Reading a nanobody interface on NtdC, one substitution at a time

Glu56 is the residue to notice first on this target, the putative oxidoreductase NtdC of the NTD biosynthesis operon, from Gammaproteobacteria. It is an acidic side chain on a helix, and the starting nanobody surrounded it with three arginines: 33, 58 and 98. Beyond it ran a strand, Leu64 to Asp67, and then a loop ending at His75, with the basic residues Arg68 and Arg74 close by. The sequence shown may be only one domain of the protein.

Target sequence: MIIGIVGCGGIARAHVNALCLNPLVTGLALYDVSPDNALQLSEISSLPVTNCQDLEQLAGVSSLFLDRGPFSGRH

In the binder, the third CDR loop lay along the target's strand, pairing backbone to backbone through asparagine 103, tyrosine 105 and asparagine 107. Valine 104 and tyrosine 106 covered target leucines. In the second CDR, aspartate 54 formed a salt bridge with target Arg74. Binder residues are numbered sequentially along the chain, not by an antibody scheme.

Starting binder sequence: QVKLQESGGGLVQPGGSLRLSCASSVPVSSFYRNGWYRQAPGKQRELVAGIYRDGSTRYADSVKGRFTISRDDAKNTVFLQMNSLTTEDTAVYYCNARVRRGNVYYNYWGQGTQVTVSS

The predicted pose of the binder on its target:
């Protein structure tokens, strides 16, 4: 399954490391309001990564997603 | 287990209308949000319309004023009324249900229904 991560700064690196060890996870989808955060996080992944332009793109490609960042909008 | 089944797709001429239905194996009133997405060949899946538990809605700019999402709790069904169709609306349409558990959001998808707008 593909797991989405919303909010790619801070401790998201630990989440990516753990997800890359999970045999059920086949890919990641990343989104952050600051695109550089998502890009930097994608570089540590051993799984295929989709760097998403917005939340709805991420939701469209992932089985579930984690909301880890400050967010003013509805999901 | 949430199961979703779309129906109502087909071939329609430009300017025509279709109504899509999405039947749910669990009460639609229990979802955080229901949505319709579409995917044309070679393109990414995109949100078309969403409806939240409180009845508020959102639409992609390309469909505003032409498409209407609605929910019928008694029929346990979500609908997409599509009017004034153009060839650019040709896609597979997917029903989506979103369930929130804390900071995790689960997405459930139907198998999709083909909509083809062609003369």
């Amino acid at each position: 399954m593909i797991i989405g991560i919303v909010g790619c700064g801070g401790i998201a690196r630990a989440h990516v490391n753990a997800l890359c060890l999970n045999p059920l996870v086949t890919g990641l989808a990343l989104y952050d309001v600051s695109p550089d955060n998502a890009l930097q996080l994608s570089e540590i992944s051993s799984l295929p990564v989709t760097n998403c332009q917005d939340l709805e793109q991420l939701a469209g490609v992932s089985s579930l997603f984690l909301d880890r960042g400050p967010f003013s909008g509805r999901h | 287990q949430v199961k979703l089944q779309e129906s109502g797709g087909g071939l329609v001429q430009p300017g025509g209308s279709l109504r899509l239905s999405c039947a749910s194996s669990v009460p639609v009133s229990s979802f955080y949000r229901n949505g319709w997405y579409r995917q044309a060949p070679g393109k990414q899946r995109e949100l078309v319309a969403g409806i939240y538990r409180d009845g508020s809605t959102r639409y992609a700019d390309s469909v505003k004023g032409r498409f209407t999402i609605s929910r019928d709790d008694a029929k346990n069904t979500v609908f997409l009324q599509m009017n004034s169709l153009t060839t650019e609306d040709t896609a597979v349409y997917y029903c989506n249900a979103r369930v929130r558990r804390g900071n995790v959001y689960y997405n459930y998808w139907g198998q999709g229904t083909q909509v083809t707008v062609s003369s």

Every structure and every binding outcome here was calculated; none was measured. Each trial altered the parent sequence, meaning the best design up to that point.

Trial 1 was asparagine 107 to valine, late in the third CDR. The asparagine paired through its backbone with target Ser63. The predicted verdict was an equivalent binder, so the parent sequence stayed as it was. Valine kept the backbone pairing and added contact with Phe65, while glutamine 44 lost its hydrogen bond to Gln57. Backbone pairing depends little on the side chain, which may be why the change was tolerated.

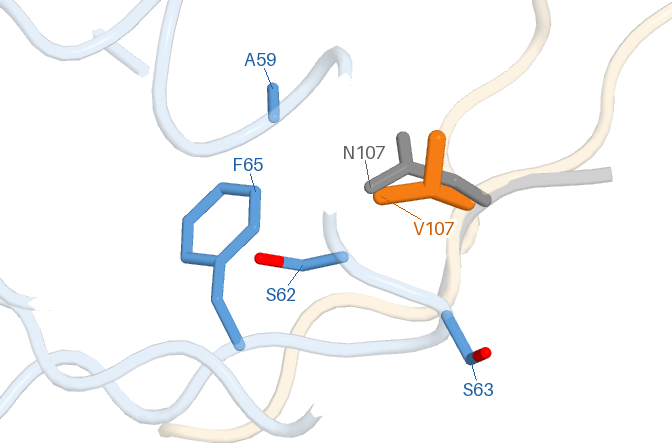
Asparagine 107 to valine, with the old side chain in gray, the new one in orange and target residues Ala59, Ser62, Ser63 and Phe65 in blue. Here and below, any dashes link polar atoms that lie close in one sampled model; the text counts only contacts that most of the models share.

Trial 2 combined aspartate 54 to lysine with tyrosine 105 to arginine. Aspartate 54 held target Arg74 in a salt bridge; tyrosine 105 paired with the backbone of Phe65 and lay against Phe65 and His75. With both substitutions, the binder's association with the target was predicted to deteriorate, and the parent was kept. The model gave no reliable new contacts. Lysine probably repelled Arg74, though the two effects cannot be separated.

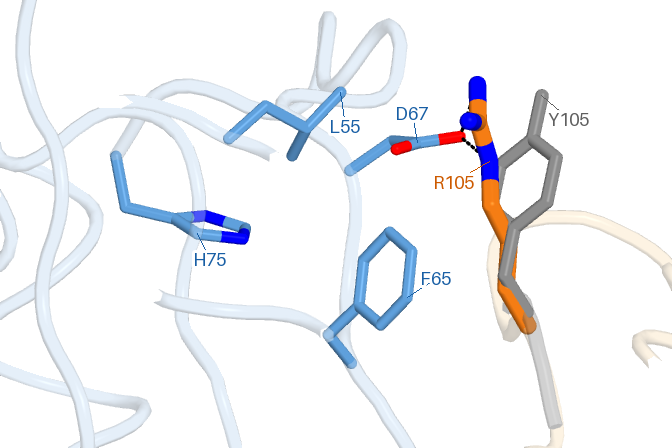
Tyrosine 105 to arginine, near target residues Leu55, Phe65, Asp67 and His75.

Trial 3 was arginine 98 to proline, at the start of the third CDR. The arginine made a salt bridge with Glu56, packed on Phe65 and hydrogen-bonded to the backbone of His75. The interface was predicted to be less stable, and the parent was retained. No trustworthy new placement emerged. Proline has no charge to offer Glu56, a likely part of the loss.

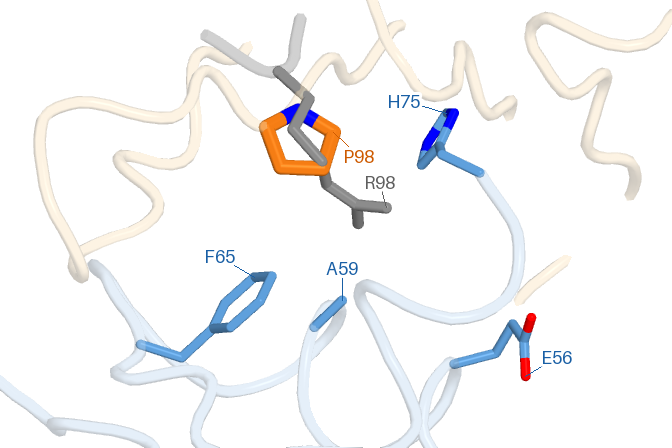
Arginine 98 to proline, near target residues Glu56, Ala59, Phe65 and His75.

Trial 4 paired tyrosine 52 to phenylalanine with asparagine 107 to leucine. Tyrosine 52 packed on Arg74 and His75; asparagine 107 paired with the backbone of Ser63. The predicted verdict was a badly impaired binder, and the parent stood. The new contacts could not be read with confidence. Valine had been tolerated at 107, so an apolar side chain there is not enough to explain the drop, and the old contacts do not settle which substitution caused it.

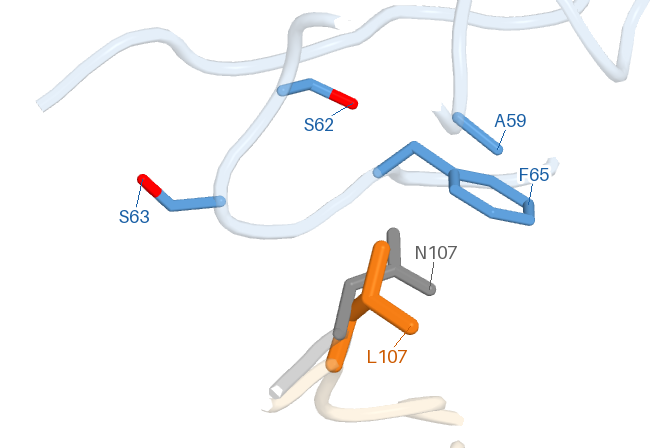
Asparagine 107 to leucine, laid onto the earlier design's pose, near target residues Ala59, Ser62, Ser63 and Phe65.

Trial 5 changed arginine 33 to serine and arginine 58 to tyrosine. Both arginines formed salt bridges with Glu56, and arginine 58 also packed against it. With the pair replaced, association with the target was predicted to weaken, leaving the parent in place. The modelled pose was too uncertain to assign new contacts. Two positive charges facing an acid were gone, which probably mattered.

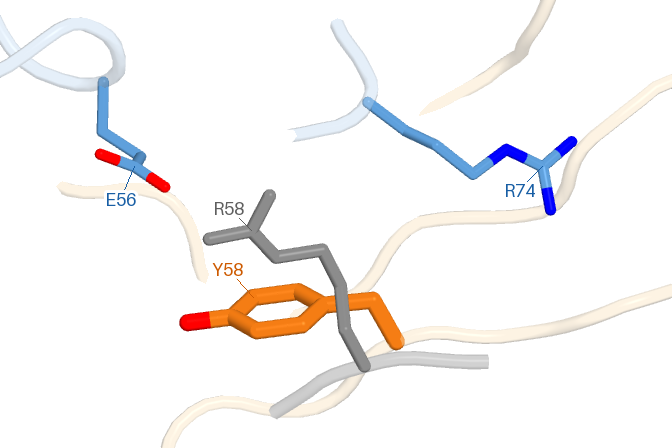
Arginine 58 to tyrosine, near target residues Glu56 and Arg74.

Trial 6 changed two neighbors in the third CDR, tyrosine 105 to proline and tyrosine 106 to asparagine. Tyrosine 105 paired with the backbone of Phe65 and packed on Phe65 and His75; tyrosine 106 packed on Leu64. The interface was predicted to be far less stable, and the parent was unchanged. No dependable contacts replaced the old ones. The loss of two aromatic rings from an apolar surface is a plausible cause, with the shares unknown.

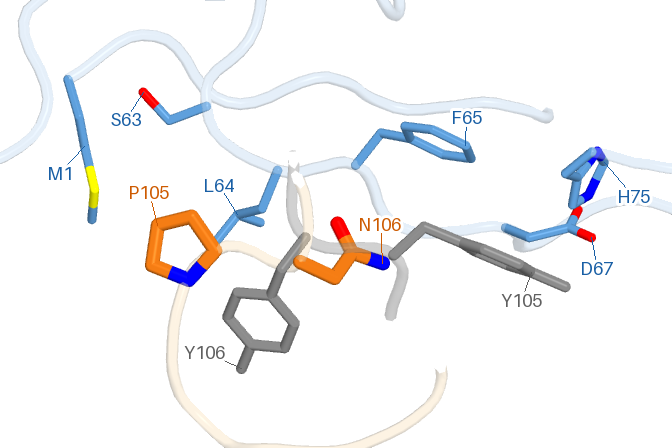
Tyrosine 105 to proline and tyrosine 106 to asparagine, laid onto the earlier design's pose, near target residues Leu64, Phe65, Asp67 and His75.

Trial 7 was arginine 98 to leucine, at the position that bridged Glu56, packed on Phe65 and reached the backbone of His75. The predicted verdict was an impaired binder, so arginine remained. The model offered no firm view of leucine's contacts. Leucine could still cover Phe65 in principle, but it cannot form a salt bridge or a side-chain hydrogen bond, which probably cost binding.

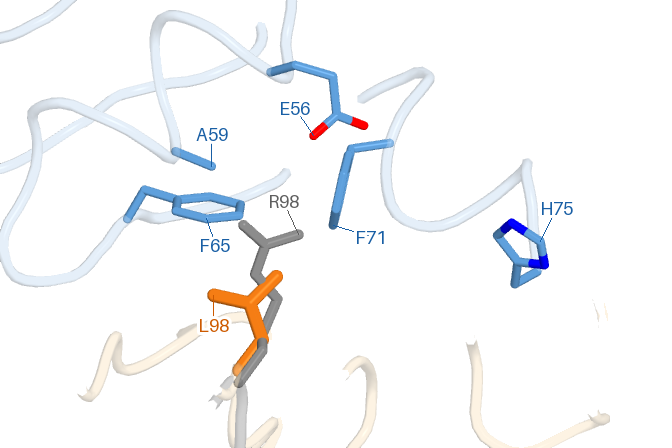
Arginine 98 to leucine, near target residues Glu56, Ala59, Phe65, Phe71 and His75.

Trial 8 changed arginine 33 to glutamate and arginine 58 to glutamine, again at the two salt bridges with Glu56. With these substitutions, association was predicted to deteriorate severely, and the parent was kept. New contacts could not be assigned. Glutamate 33 would bring a negative charge toward the negative Glu56, a likely source of repulsion, although the contribution of glutamine 58 was not isolated.

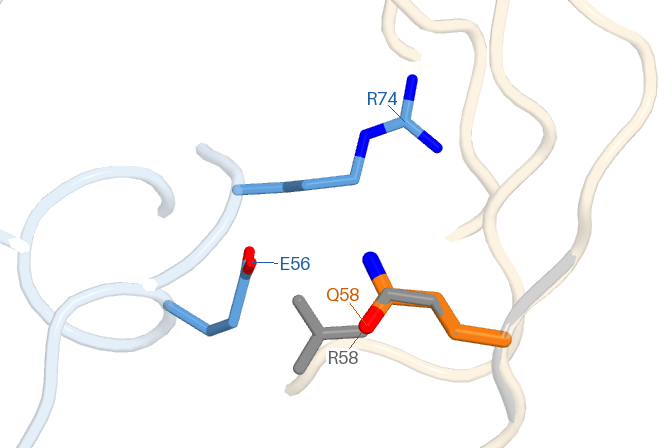
Arginine 58 to glutamine, laid onto the earlier design's pose, near target residues Glu56 and Arg74.

Trial 9 changed arginine 33 to histidine and arginine 98 to tyrosine. Both arginines had bridged Glu56, and arginine 98 also touched Phe65 and His75. The interface was predicted to be about as stable as before, and the parent did not change. Histidine 33 made only slight contact with Glu56, while tyrosine 98 packed on Ala59 and Phe65. Tyrosine 52 gained a hydrogen bond to Glu56, but aspartate 54 lost its bridge to Arg74. Tyrosine's broad aromatic surface may have offset the lost charge.

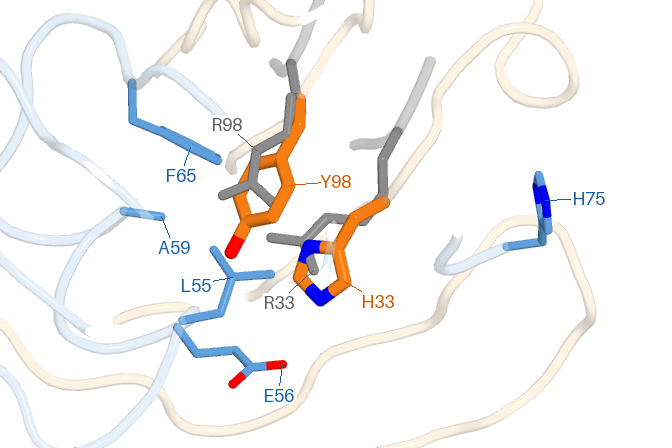
Arginine 33 to histidine and arginine 98 to tyrosine, near target residues Glu56, Ala59, Phe65 and His75.

Trial 10 was valine 104 to aspartate, in the third CDR. The valine packed on Leu64 and Leu66. The predicted verdict was a greatly improved binder, and aspartate 104 was carried forward in a new parent sequence. It still packed on Leu66 and gained a salt bridge with target Arg68. Asparagine 107 also gained a hydrogen bond to the backbone of Ser62, while arginine 98 lost its bridge to Glu56. Opposite charges meeting at Arg68 probably drove the gain.

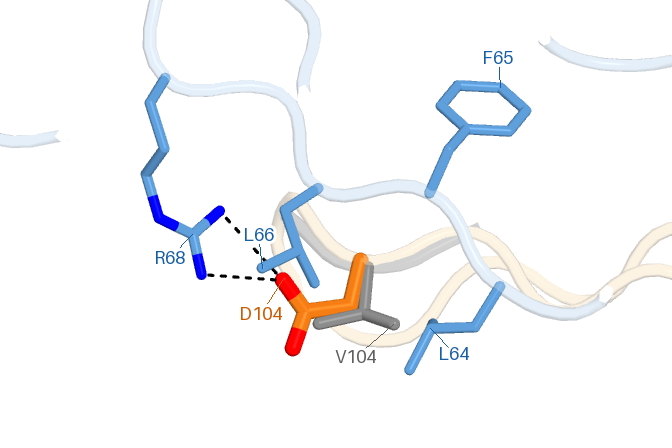
Valine 104 to aspartate, near target residues Leu64, Phe65, Leu66 and Arg68.

Trial 11 combined asparagine 103 to arginine with asparagine 107 to valine. Asparagine 103 paired with the backbone of Asp67; asparagine 107 paired with that of Ser63, and its side chain hydrogen-bonded to the backbone of Ala59 and Ser62. With both changes, association was predicted to improve greatly, and both entered the parent. Arginine 103 kept its pairing, added a salt bridge with Asp67, packed on Asp67 and Ser72, and hydrogen-bonded to the backbone of Asp67 and Gly69. Valine 107 packed on Ser63 and Phe65, and arginine 98 regained its bridge to Glu56. Since valine 107 alone had changed little in the starting design, arginine 103's charge match with Asp67 probably contributed most, though it was not tested alone.

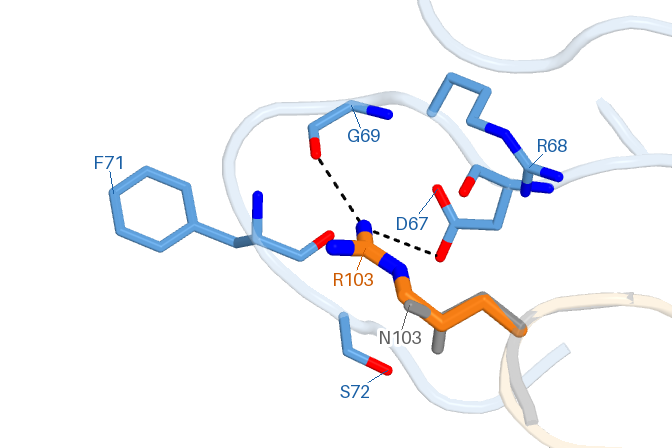
Asparagine 103 to arginine, near target residues Asp67, Arg68, Gly69, Phe71 and Ser72.

Trial 12 changed arginine 98 to glutamine and arginine 103 to threonine. The first bridged Glu56 and touched Phe65 and His75; the second bridged Asp67 and reached Gly69 and Ser72. The interface was predicted to be much less stable, and the parent was kept. No new contacts could be trusted. Two charged partners had been replaced by neutral ones, a likely cause that leaves their shares open.

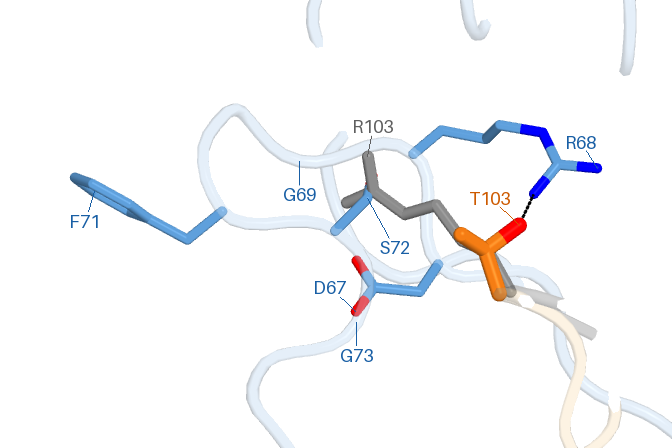
Arginine 103 to threonine, near target residues Asp67, Arg68, Gly69, Phe71 and Ser72.

Trial 13 changed arginine 98 to lysine and tyrosine 105 to asparagine. Arginine 98 held Glu56, Phe65 and His75; tyrosine 105 paired with Phe65 and packed on it and His75. The predicted verdict was a severely impaired binder, so the parent held. The pose was too unsure to show replacements. Lysine preserves the positive charge, so the loss of tyrosine's ring may have weighed heavily, but neither change was isolated.

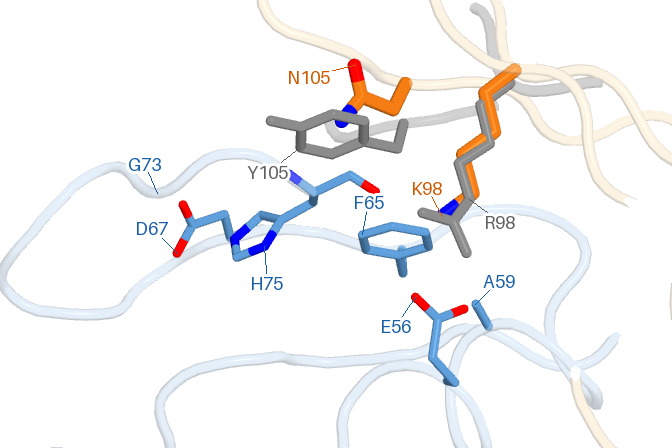
Arginine 98 to lysine and tyrosine 105 to asparagine, laid onto the earlier design's pose, near target residues Glu56, Phe65, Asp67 and His75.

Trial 14 was arginine 100 to glycine, in the third CDR. This arginine had no steady contact with the target. With glycine, association was nevertheless predicted to weaken, and arginine 100 stayed. Glycine made no steady contact either, so the contacts do not explain the result.

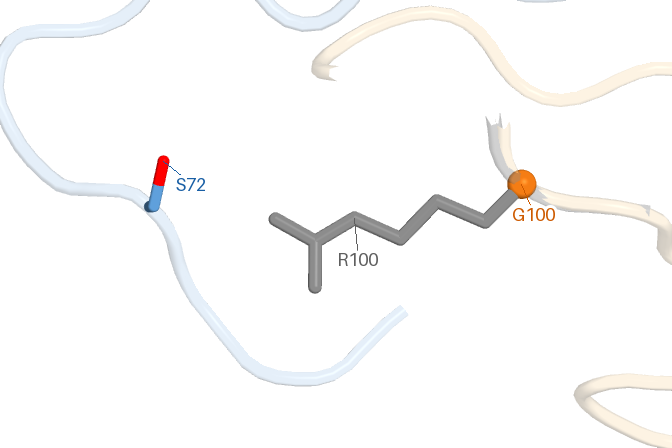
Arginine 100 to glycine, near target residue Ser72.

Trial 15 changed phenylalanine 31 to leucine, in the first CDR, and glycine 102 to aspartate, in the third. Neither original residue steadily touched the target. The interface was predicted to be more stable, and both substitutions joined the parent. Neither new side chain made steady contact; the one recorded gain was a hydrogen bond from tyrosine 105 to the backbone of Gly73. How the changes produced it, and which mattered, remained unclear.

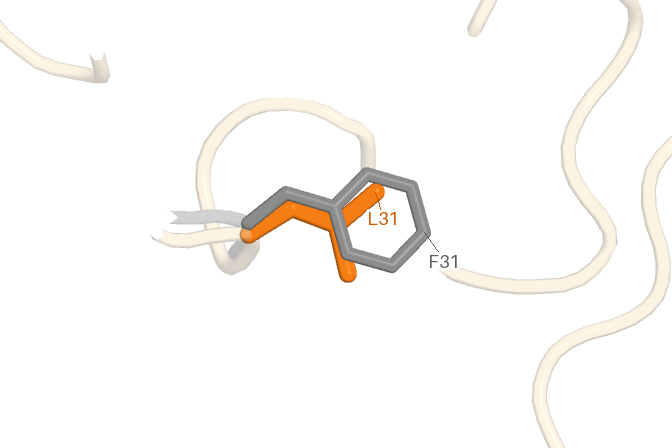
Phenylalanine 31 to leucine, with no target residue close enough to be drawn.

Trial 16 was arginine 98 to glutamine, tested alone. The arginine again bridged Glu56, packed on Phe65 and bonded to the backbone of His75. The predicted verdict was a severely impaired binder, and the parent was retained. Glutamine kept only the packing on Phe65. Arginine 33 lost its bridge to Glu56 as well, although tyrosine 52 gained a hydrogen bond there. Glutamine is polar but uncharged, so it probably could not replace arginine opposite the acid.

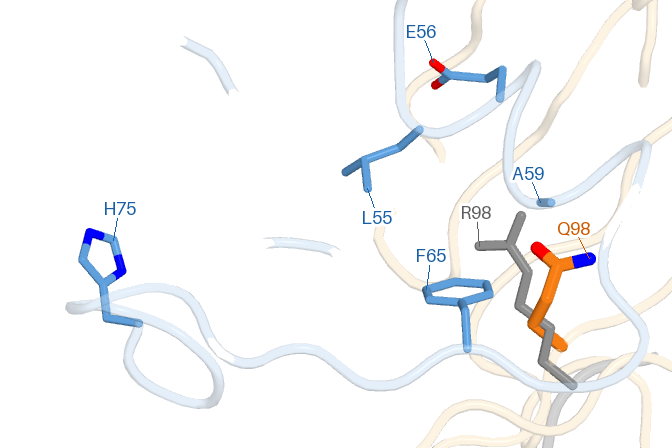
Arginine 98 to glutamine, near target residues Glu56, Ala59, Phe65 and His75.

Trial 17 changed aspartate 104 to valine and tyrosine 105 to tryptophan. Aspartate 104 bridged Arg68 and packed on Leu66; tyrosine 105 paired with Phe65, packed on Phe65 and His75, and bonded to the backbone of Gly73. With both replaced, association was predicted to deteriorate sharply, and the parent stood. Valine packed on Leu64 and Leu66, and tryptophan kept the pairing and packing but lost the bond to Gly73. Without aspartate 104, arginine 103 sat near Arg68 with its like charge unbalanced, a probable part of the cost.

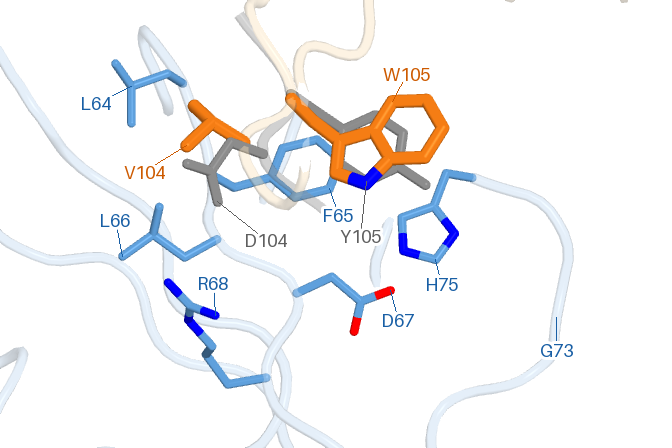
Aspartate 104 to valine and tyrosine 105 to tryptophan, near target residues Leu66, Asp67, Arg68, Gly73 and His75.

The best design was therefore the parent produced by trial 15. It carried leucine 31, aspartate 102, arginine 103, aspartate 104 and valine 107, and was predicted to bind far better than the starting nanobody.

Final binder sequence: QVKLQESGGGLVQPGGSLRLSCASSVPVSSLYRNGWYRQAPGKQRELVAGIYRDGSTRYADSVKGRFTISRDDAKNTVFLQMNSLTTEDTAVYYCNARVRRDRDYYVYWGQGTQVTVSS

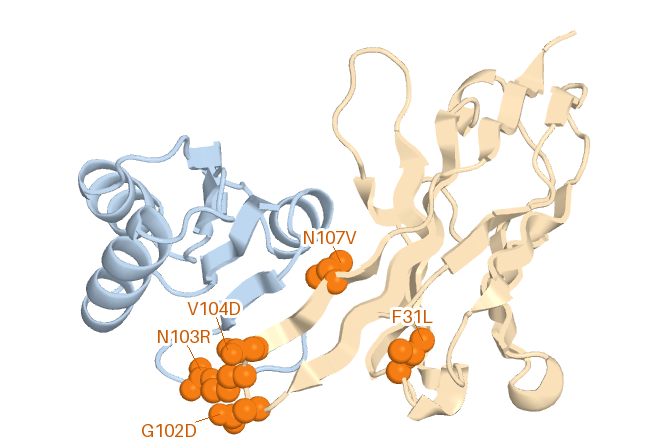
The whole final complex, with the target in pale blue, the binder in pale orange and the side chains that differ from the start as orange spheres.

What this target wants, as far as the predictions go, is a binder that matches its charges along the strand and at Glu56. They favor a negative side chain at 104 facing Arg68, and a positive one at 103 facing Asp67, though arginine 103 was only tested alongside other changes. At 98 they favor arginine: proline, leucine and glutamine each did worse alone, and tyrosine held level only together with histidine 33. Arginines at 33 and 58 suit Glu56, and the predictions disfavor losing both or bringing in an acid there. Aspartate 54 suits Arg74, although its replacement by lysine was never tested alone.

Between the charges, the predictions favor keeping tyrosine 105 against Phe65 and His75; every variant that replaced it did worse, but always with a second change. Position 107 accepted asparagine or valine, while leucine appeared only in a poor pair. Arginine 100 was worth keeping, and leucine 31 with aspartate 102 helped as a pair, both for reasons the contacts do not show.